# Reading the interface of a minibinder, one variant at a time

The target surface considered here combines a stretch of β-strand, adjoining loops and one face of a helix. It belongs to a dinitrogenase iron-molybdenum cofactor biosynthesis domain-containing protein from Anaerotignum, and the binder is a 69-residue miniprotein.

Target sequence: MRLALLGGFLVRVAIPTRDGRIESVFSRAEEFTIYDVEIELVKSKVTAPLGGRELGSFLMEEAINVVICGKIRSGTRNIMRVKRVELLYGVTGNADDIMIRYLSGERLGNVDENAFWSNDGEGLE

Starting binder: SNVEIEWLKVVHRDEDGRIEKSVLAAKVRDLRTGEEYLMLLREFPGDYTPEEAREVRRAARERIRRLLQ

A model of the two together, with the target as the first chain:
């Protein structure tokens, strides 16, 4: 559920990045840029990688609601589904620009709100 | 004063490469805390003009200073 669209609930978006751009392969990310979305202002911070945490724990502990990324394997996509994290994948470019497009209502990449079993060909490096 | 502003332009293009929508935004750094913010300032049909951008940026500077004061 996208609570940010319901009048100012905090939504946290995570983008795996390198030098301000989306890391093209999710598993190779050495940092995440995390965006706290509110009505008028999006606060951003860059954080260390998972820090030894499993992905599911990271998503829960940082309260991530949305992940926007490049290539990602189906197994990792399933973690997003199980944790009820919205996933937009196959996206490239500057992270801040991507966030502006997201906030303006543009549909980005491939949306995986109800992940199903799928062929694994797009998620491979 | 205590704020650094970087203006951003993001465009959505149609299949012919024409700008269908443009978005003027700001990346704002609070120099006291080092915290960074993004603000979506204005969406325009087509490509916005320099005059339109100038007016939006002027208003935005006042708003940003109030919000981060």
């Amino acid at each position: 559920m996208r609570l940010a669209l319901l009048g100012g609930f905090l939504v946290r978006v995570a983008i795996p990045t390198r030098d301000g751009r989306i890391e093209s392969v999710f598993s190779r990310a050495e940092e995440f840029t995390i965006y706290d979305v509110e009505i008028e202002l999006v606060k951003s911070k860059v954080t260390a990688p998972l820090g030894g945490r499993e992905l599911g724990s990271f998503l829960m502990e940082e309260a991530i609601n949305v992940v926007i990324c490049g290539k990602i394997r189906s197994g990792t996509r399933n973690i997003m589904r199980v944790k009820r994290v919205e996933l937009l994948y196959g996206v490239t470019g500057n992270a801040d620009d991507i966030m502006i497009r997201y906030l303006s209502g543009e549909r980005l990449g491939n949306v995986d709100e109800n992940a199903f079993w799928s062929n694994d060909g797009e998620g491979l490096e | 004063s205590n704020v650094e502003i970087e203006w951003l332009k993001v465009v959505h293009r149609d299949e012919d490469g024409r700008i269908e929508k443009s978005v003027l935004a700001a990346k704002v750094r609070d120099l006291r805390t080092g915290e960074e913010y993004l603000m979506l300032l204005r969406e325009f049909p087509g490509d916005y003009t320099p005059e339109e951008a100038r007016e939006v940026r002027r208003a935005a500077r006042e708003r940003i200073r109030r919000l981060l004061q």

All structures and effects on binding described here are a prediction model's estimates, and none has been measured. Each variant is made from, and compared with, the best design so far, called the parent. Replacements are always in the binder.

## Variant 1

Q: What happens with Glu36 to Gln in the third strand and Arg63 to Ile in the helix?

A: The pair is disfavored by the calculation. Each replacement removes a charge, but neither the starting binder nor the variant docks reliably, so no particular contact can be blamed.

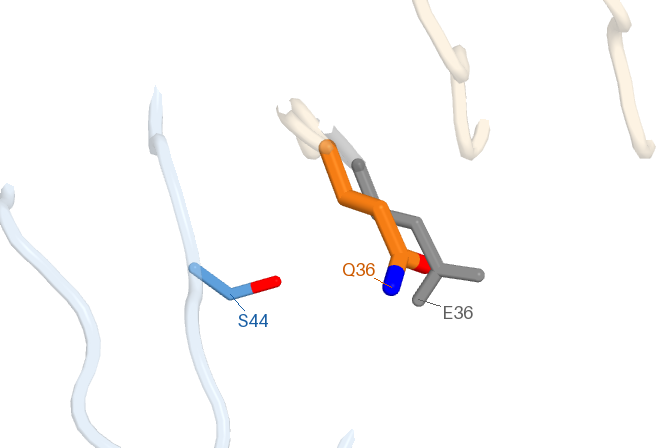
Glu36 to Gln near target Ser44, with the old side chain gray, the new one orange and target residues blue. These views use one predicted model apiece and draw its polar contacts as dashes; the text goes by what most predictions agree on, which may be fewer bonds.

## Variant 2

Q: How does the binder fare with Leu38 to Met and Leu40 to Phe, both in the third strand?

A: Predicted affinity is lower. Both positions stay hydrophobic while changing shape, one becoming more flexible and the other aromatic. With placement still uncertain, a poorer fit is only a guess.

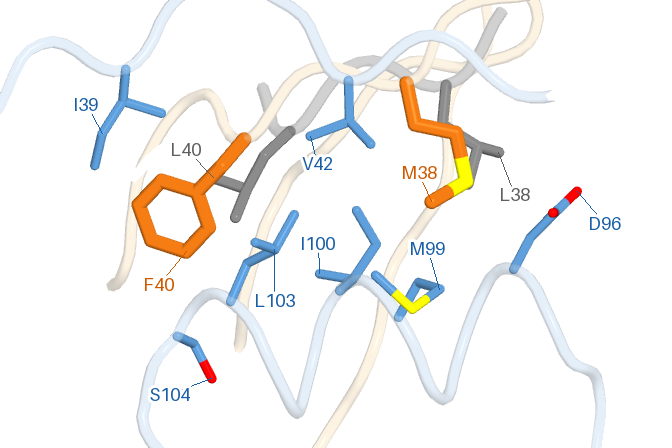
Leu38 to Met and Leu40 to Phe, with target residues including Val42, Ile100 and Leu103.

## Variant 3

Q: What does Glu36 to Arg do on its own?

A: It is predicted to be tolerated, with essentially no change, and the parent stays. Reversing this strand residue's charge does not give the binder a definite position on the target.

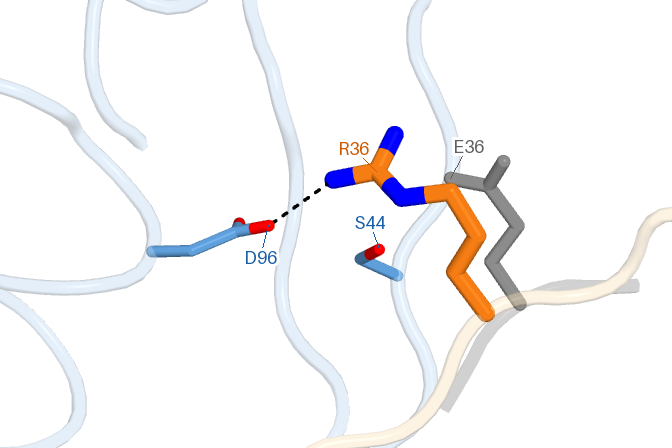
Glu36 to Arg, with target Ser44 and Asp96.

## Variant 4

Q: What if Glu36 to Arg accompanies Lys27 to Asp in the second strand and Leu40 to Tyr?

A: The combination is predicted to be damaging. Since Arg36 alone is neutral, suspicion falls on the charge reversal at 27 or the polar ring at 40, though no dependable structure separates them.

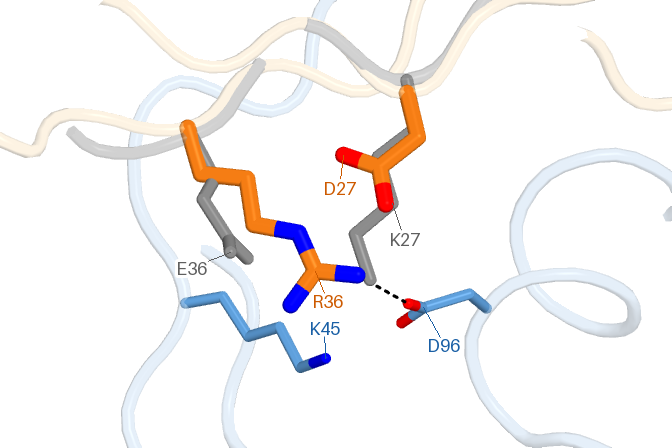
Glu36 to Arg and Lys27 to Asp near target Lys45 and Asp96, with the old binder overlaid on the new pose.

## Variant 5

Q: What follows from Leu40 to Ala and Glu43 to Ala in the third strand?

A: The calculation disfavors them. Trimming both side chains to methyl groups could remove useful packing surface, but the docking is too uncertain to show this.

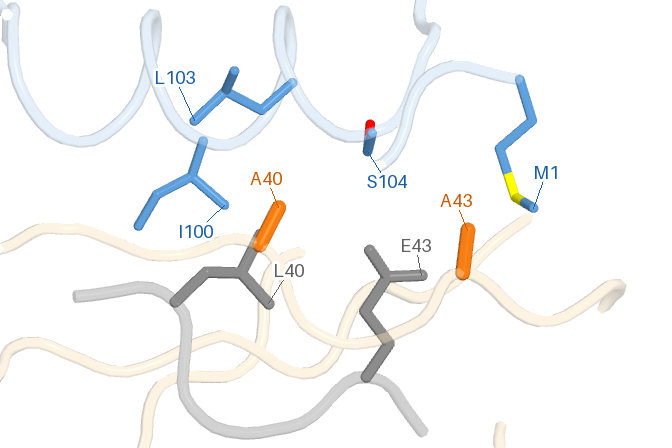
Leu40 to Ala and Glu43 to Ala, with target Met1, Ile100, Leu103 and Ser104.

## Variant 6

Q: What is the effect of Leu38 to Ser alone?

A: Predicted affinity drops. Although contacts remain unresolved, this single replacement suggests that leucine's hydrophobic bulk serves the third strand better than a small polar group.

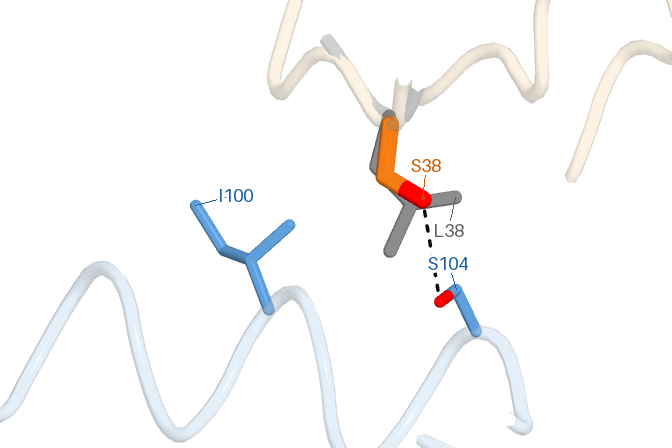
Leu38 to Ser near target Ile100 and Ser104, with the old binder overlaid on the new pose.

## Variant 7

Q: How do His12 to Val, Lys21 to Ala and Tyr37 to Ser, one in each strand, work together?

A: They are disfavored by the calculation. All three shrink their side chains, and without a settled complex the loss cannot be traced to any one.

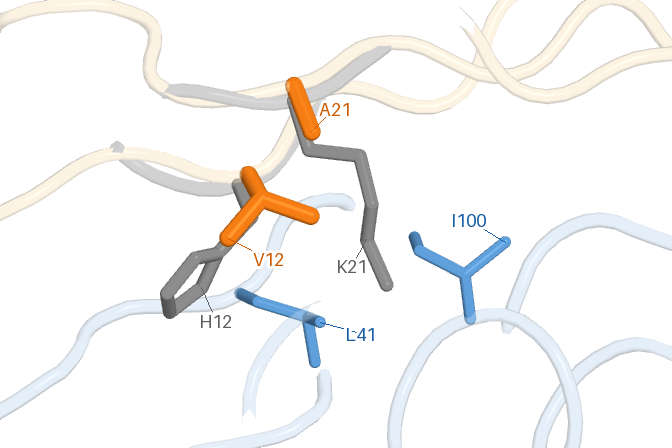
His12 to Val and Lys21 to Ala near target Leu41 and Ile100, with the old binder overlaid on the new pose.

## Variant 8

Q: What comes of Tyr37 to Gln in the third strand with Leu67 to Tyr near the helix end?

A: This pair is predicted to be damaging. An aromatic ring leaves one site and appears at another, but the uncertain placement offers no explanation.

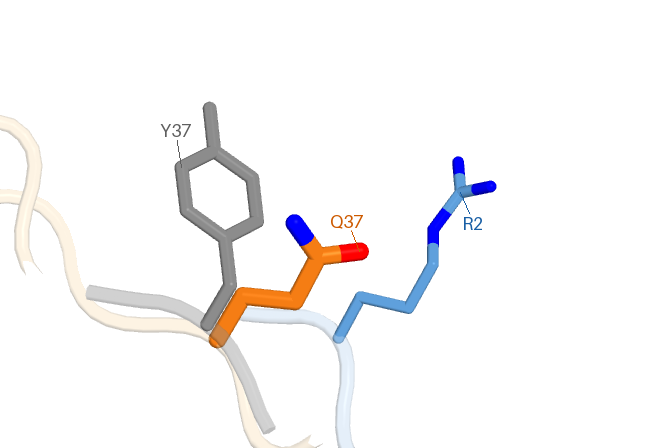
Tyr37 to Gln near target Arg2, with the old binder overlaid on the new pose.

## Variant 9

Q: What about Leu8 to Phe in the first strand and Glu43 to Lys in the third?

A: Predicted affinity is lower. Either the added bulk or the reversed charge could be responsible, as there are no trustworthy contacts to compare. The starting binder remains the parent.

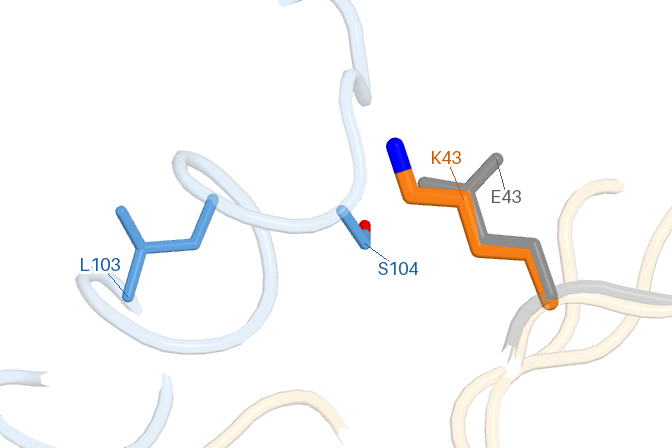
Glu43 to Lys near target Leu103 and Ser104, with the old binder overlaid on the new pose.

## Variant 10

Q: What results from His12 to Arg in the first strand, plus Arg57 to Lys and Arg58 to Glu in the helix?

A: The modelled interface improves, and all three are carried forward. The previously unsettled binder now takes a defined position. Arg12 forms salt bridges with target Glu106 and Glu113 and rests against Phe116 and Trp117. Binder Lys57 pairs with target Glu122, while Glu58 has no consistent partner.

Arginine's long, positive side chain plausibly suits such acidic and aromatic surroundings, but no replacement can be credited individually.

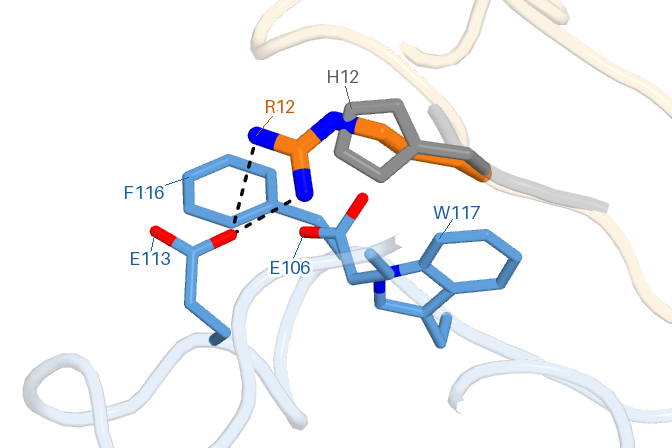
His12 to Arg with target Glu106, Glu113, Phe116 and Trp117, with the old binder overlaid on the new pose.

## Variant 11

Q: How does the parent respond to Tyr37 to Phe in the third strand?

A: The modelled interface deteriorates, and Tyr37 stays. The tyrosine lies against target Leu41, Val42 and Lys43, whereas the phenylalanine variant cannot be placed reliably. Only a hydroxyl differs, so that group appears to matter, although no hydrogen bond to the target explains why.

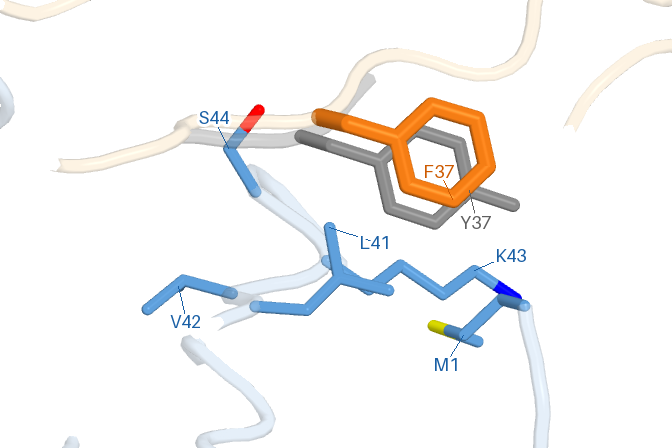
Tyr37 to Phe, with target residues including Leu41, Val42 and Lys43.

## Variant 12

Q: What does Arg61 to Glu do in the helix?

A: It is predicted to be advantageous and joins the parent. The local chemistry does not explain this: a salt bridge with target Glu125 gives way to two nearby negative charges. Elsewhere, however, binder Val10 gains packing against target Asp97 and Arg101, and binder Lys27 against Asp96. Closer seating on the target helix may outweigh the lost bridge.

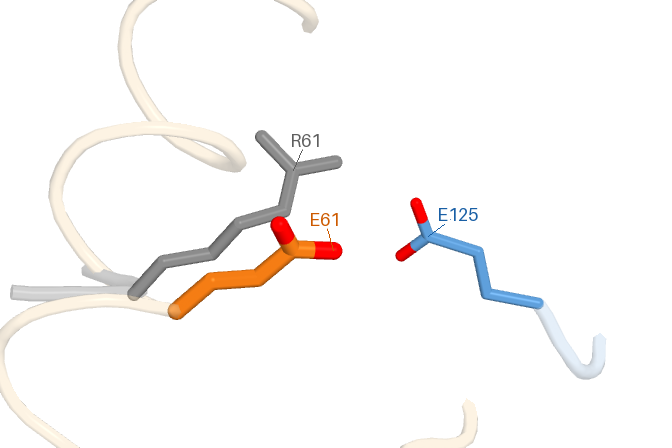
Arg61 to Glu, with target Glu125.

## Variant 13

Q: What is the outcome of Tyr48 to Asp in a loop and Lys57 to Ser in the helix?

A: Predicted affinity is much lower, and both are discarded. In the parent, Tyr48 hydrogen-bonds to target Glu122 and Lys57 forms a salt bridge with it. Neither shorter replacement keeps a steady contact, and the binder shifts, bringing its Leu40 against target Ile100. Losing the hold on Glu122 is a plausible cause, though the two effects cannot be separated.

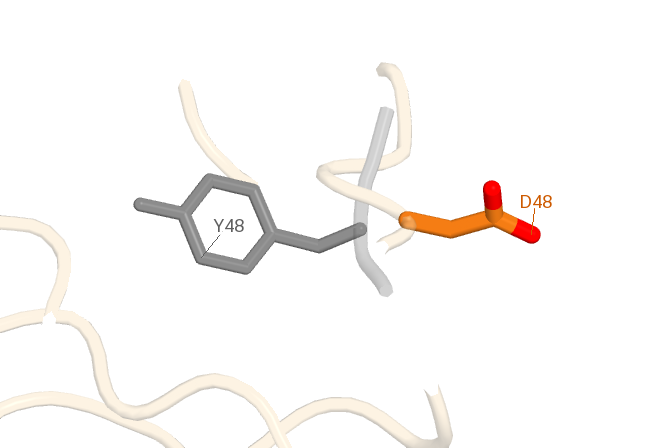
Tyr48 to Asp, with the old binder overlaid on the new pose and no target residue near enough to draw.

## Variant 14

Q: How do Asp14 to Asn in a loop and Glu35 to Asp in the third strand fare?

A: The calculation favors the pair, giving a new parent. Residue 14 only grazes target Phe116 before and after, and the shorter Asp35 keeps the packing and salt bridge with target Lys43. Binder Tyr48 gains packing on Glu122, while Val10 loses it on Arg101 and Lys27 on Asp96. These mixed changes do not clearly account for the gain.

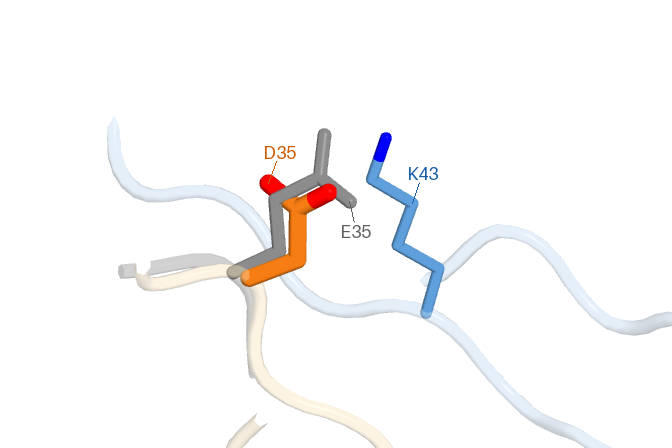
Glu35 to Asp, with target Lys43.

## Variant 15

Q: What happens with Glu36 to His in the third strand?

A: The modelled interface improves, and His36 is retained. Both residues make the same backbone hydrogen bond with target Ser44, which needs no particular side chain. Meanwhile binder Leu38 gains contact with target Ile100 as Leu8 loses it, so the benefit may be an indirect adjustment of packing. Removing the negative charge seems insufficient, since arginine here was neutral, albeit in an earlier parent.

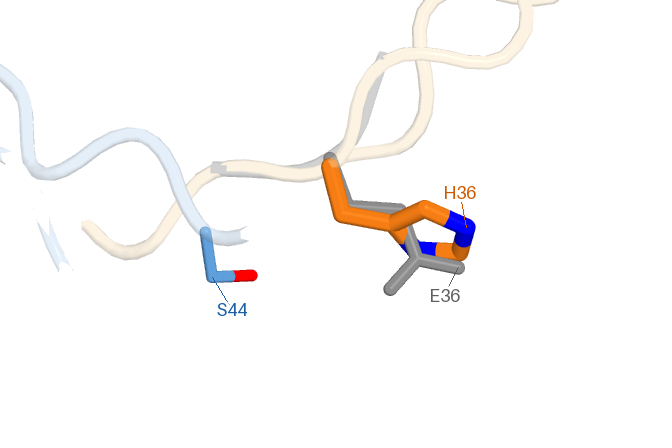
Glu36 to His near target Ser44, with the old binder overlaid on the new pose.

## Variant 16

Q: What follows from Arg12 to Lys and Leu40 to Ile in the strands, with Leu68 to Lys at the helix end?

A: The set is predicted to be severely damaging, and the parent stands. The variant loses its defined placement. In the parent, Arg12 by now only brushes target Glu106 and Leu68 only brushes target Leu41, while Leu40 packs against Leu103 and Ser104. That makes isoleucine's different branching a reasonable suspect, but it is not tested alone.

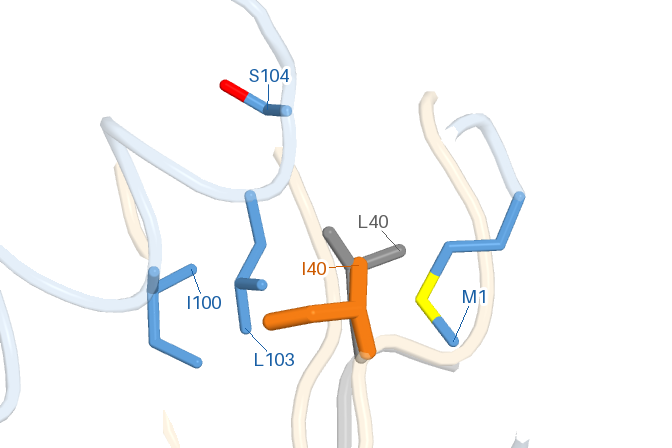
Leu40 to Ile near target Met1, Ile100, Leu103 and Ser104, with the variant overlaid on the earlier design's pose.

## Variant 17

Q: What is the effect of Glu15 to Lys in a loop?

A: Predicted affinity is about the same, so Glu15 remains. Neither side chain has a lasting target contact, which probably explains why reversing the charge matters so little.

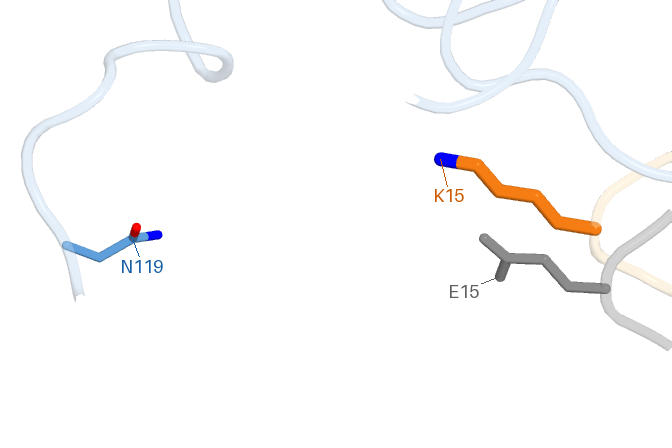
Glu15 to Lys, with target Asn119.

## Variant 18

Q: How does Ala25 to Met in the second strand fare?

A: The modelled interface deteriorates sharply, and the replacement is dropped. Ala25 sits against target Ile100, but with methionine the binder no longer docks dependably. Both are hydrophobic, so the likely problem is size: a methyl group fits where a long side chain may crowd the target helix.

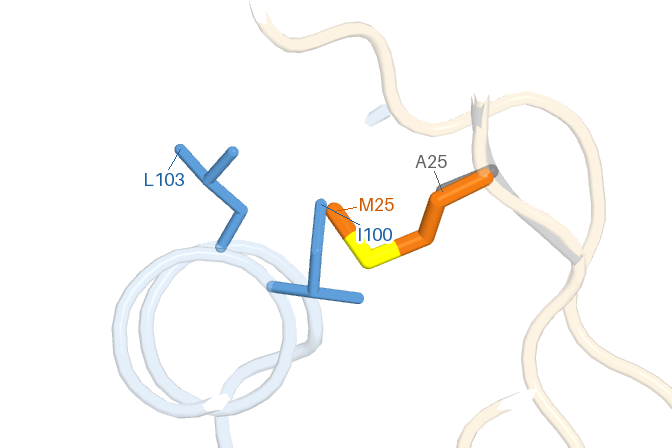
Ala25 to Met near target Ile100 and Leu103, with the variant overlaid on the earlier design's pose.

## The best design and what the target wants

Variant 15 is the best overall, strongly favored over the start by the calculation and with a confidently predicted interface. It carries His12 to Arg, Asp14 to Asn, Glu35 to Asp, Glu36 to His, Arg57 to Lys, Arg58 to Glu and Arg61 to Glu.

Final binder: SNVEIEWLKVVRRNEDGRIEKSVLAAKVRDLRTGDHYLMLLREFPGDYTPEEAREVKEAAEERIRRLLQ

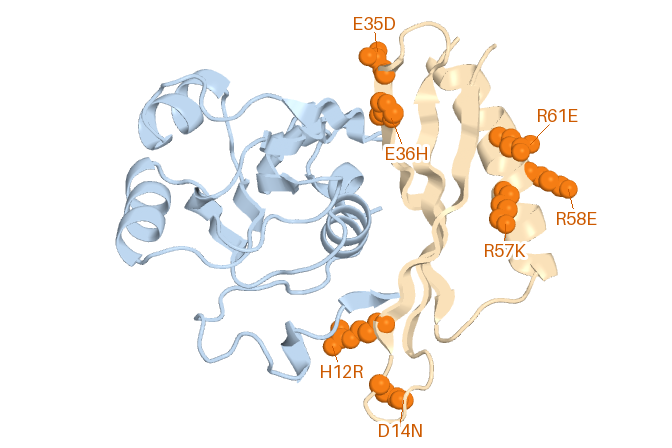
The whole final complex, with the target pale blue, the binder pale orange and side chains that differ from the start as orange spheres.

The predictions favor a binder whose third strand pairs with the target, through backbone hydrogen bonds from binder residues 36 and 38 to target Ser44 and Val42. Along that strand they favor histidine at 36 and tyrosine at 37, whose ring covers target Leu41 to Lys43. Binder Met39 and Leu67 add packing on Leu41.

Against the target helix, the favored side chains are nonpolar and modest in size. Binder Val10, Val23, Ala25 and Leu38 gather around target Ile100, while Leu40 meets Leu103 and Ser104. Complementary charges border this packing: binder Lys27 with target Asp96, Asp35 with Lys43, and Arg63 with Glu40.

The predictions argue against a long side chain at 25, serine at 38 and removal of the hydroxyl at 37. They also suggest keeping Leu40 and the Tyr48 and Lys57 pair, although that evidence comes only from combined replacements, and Tyr48 and Lys57 are not among the final model's firm contacts.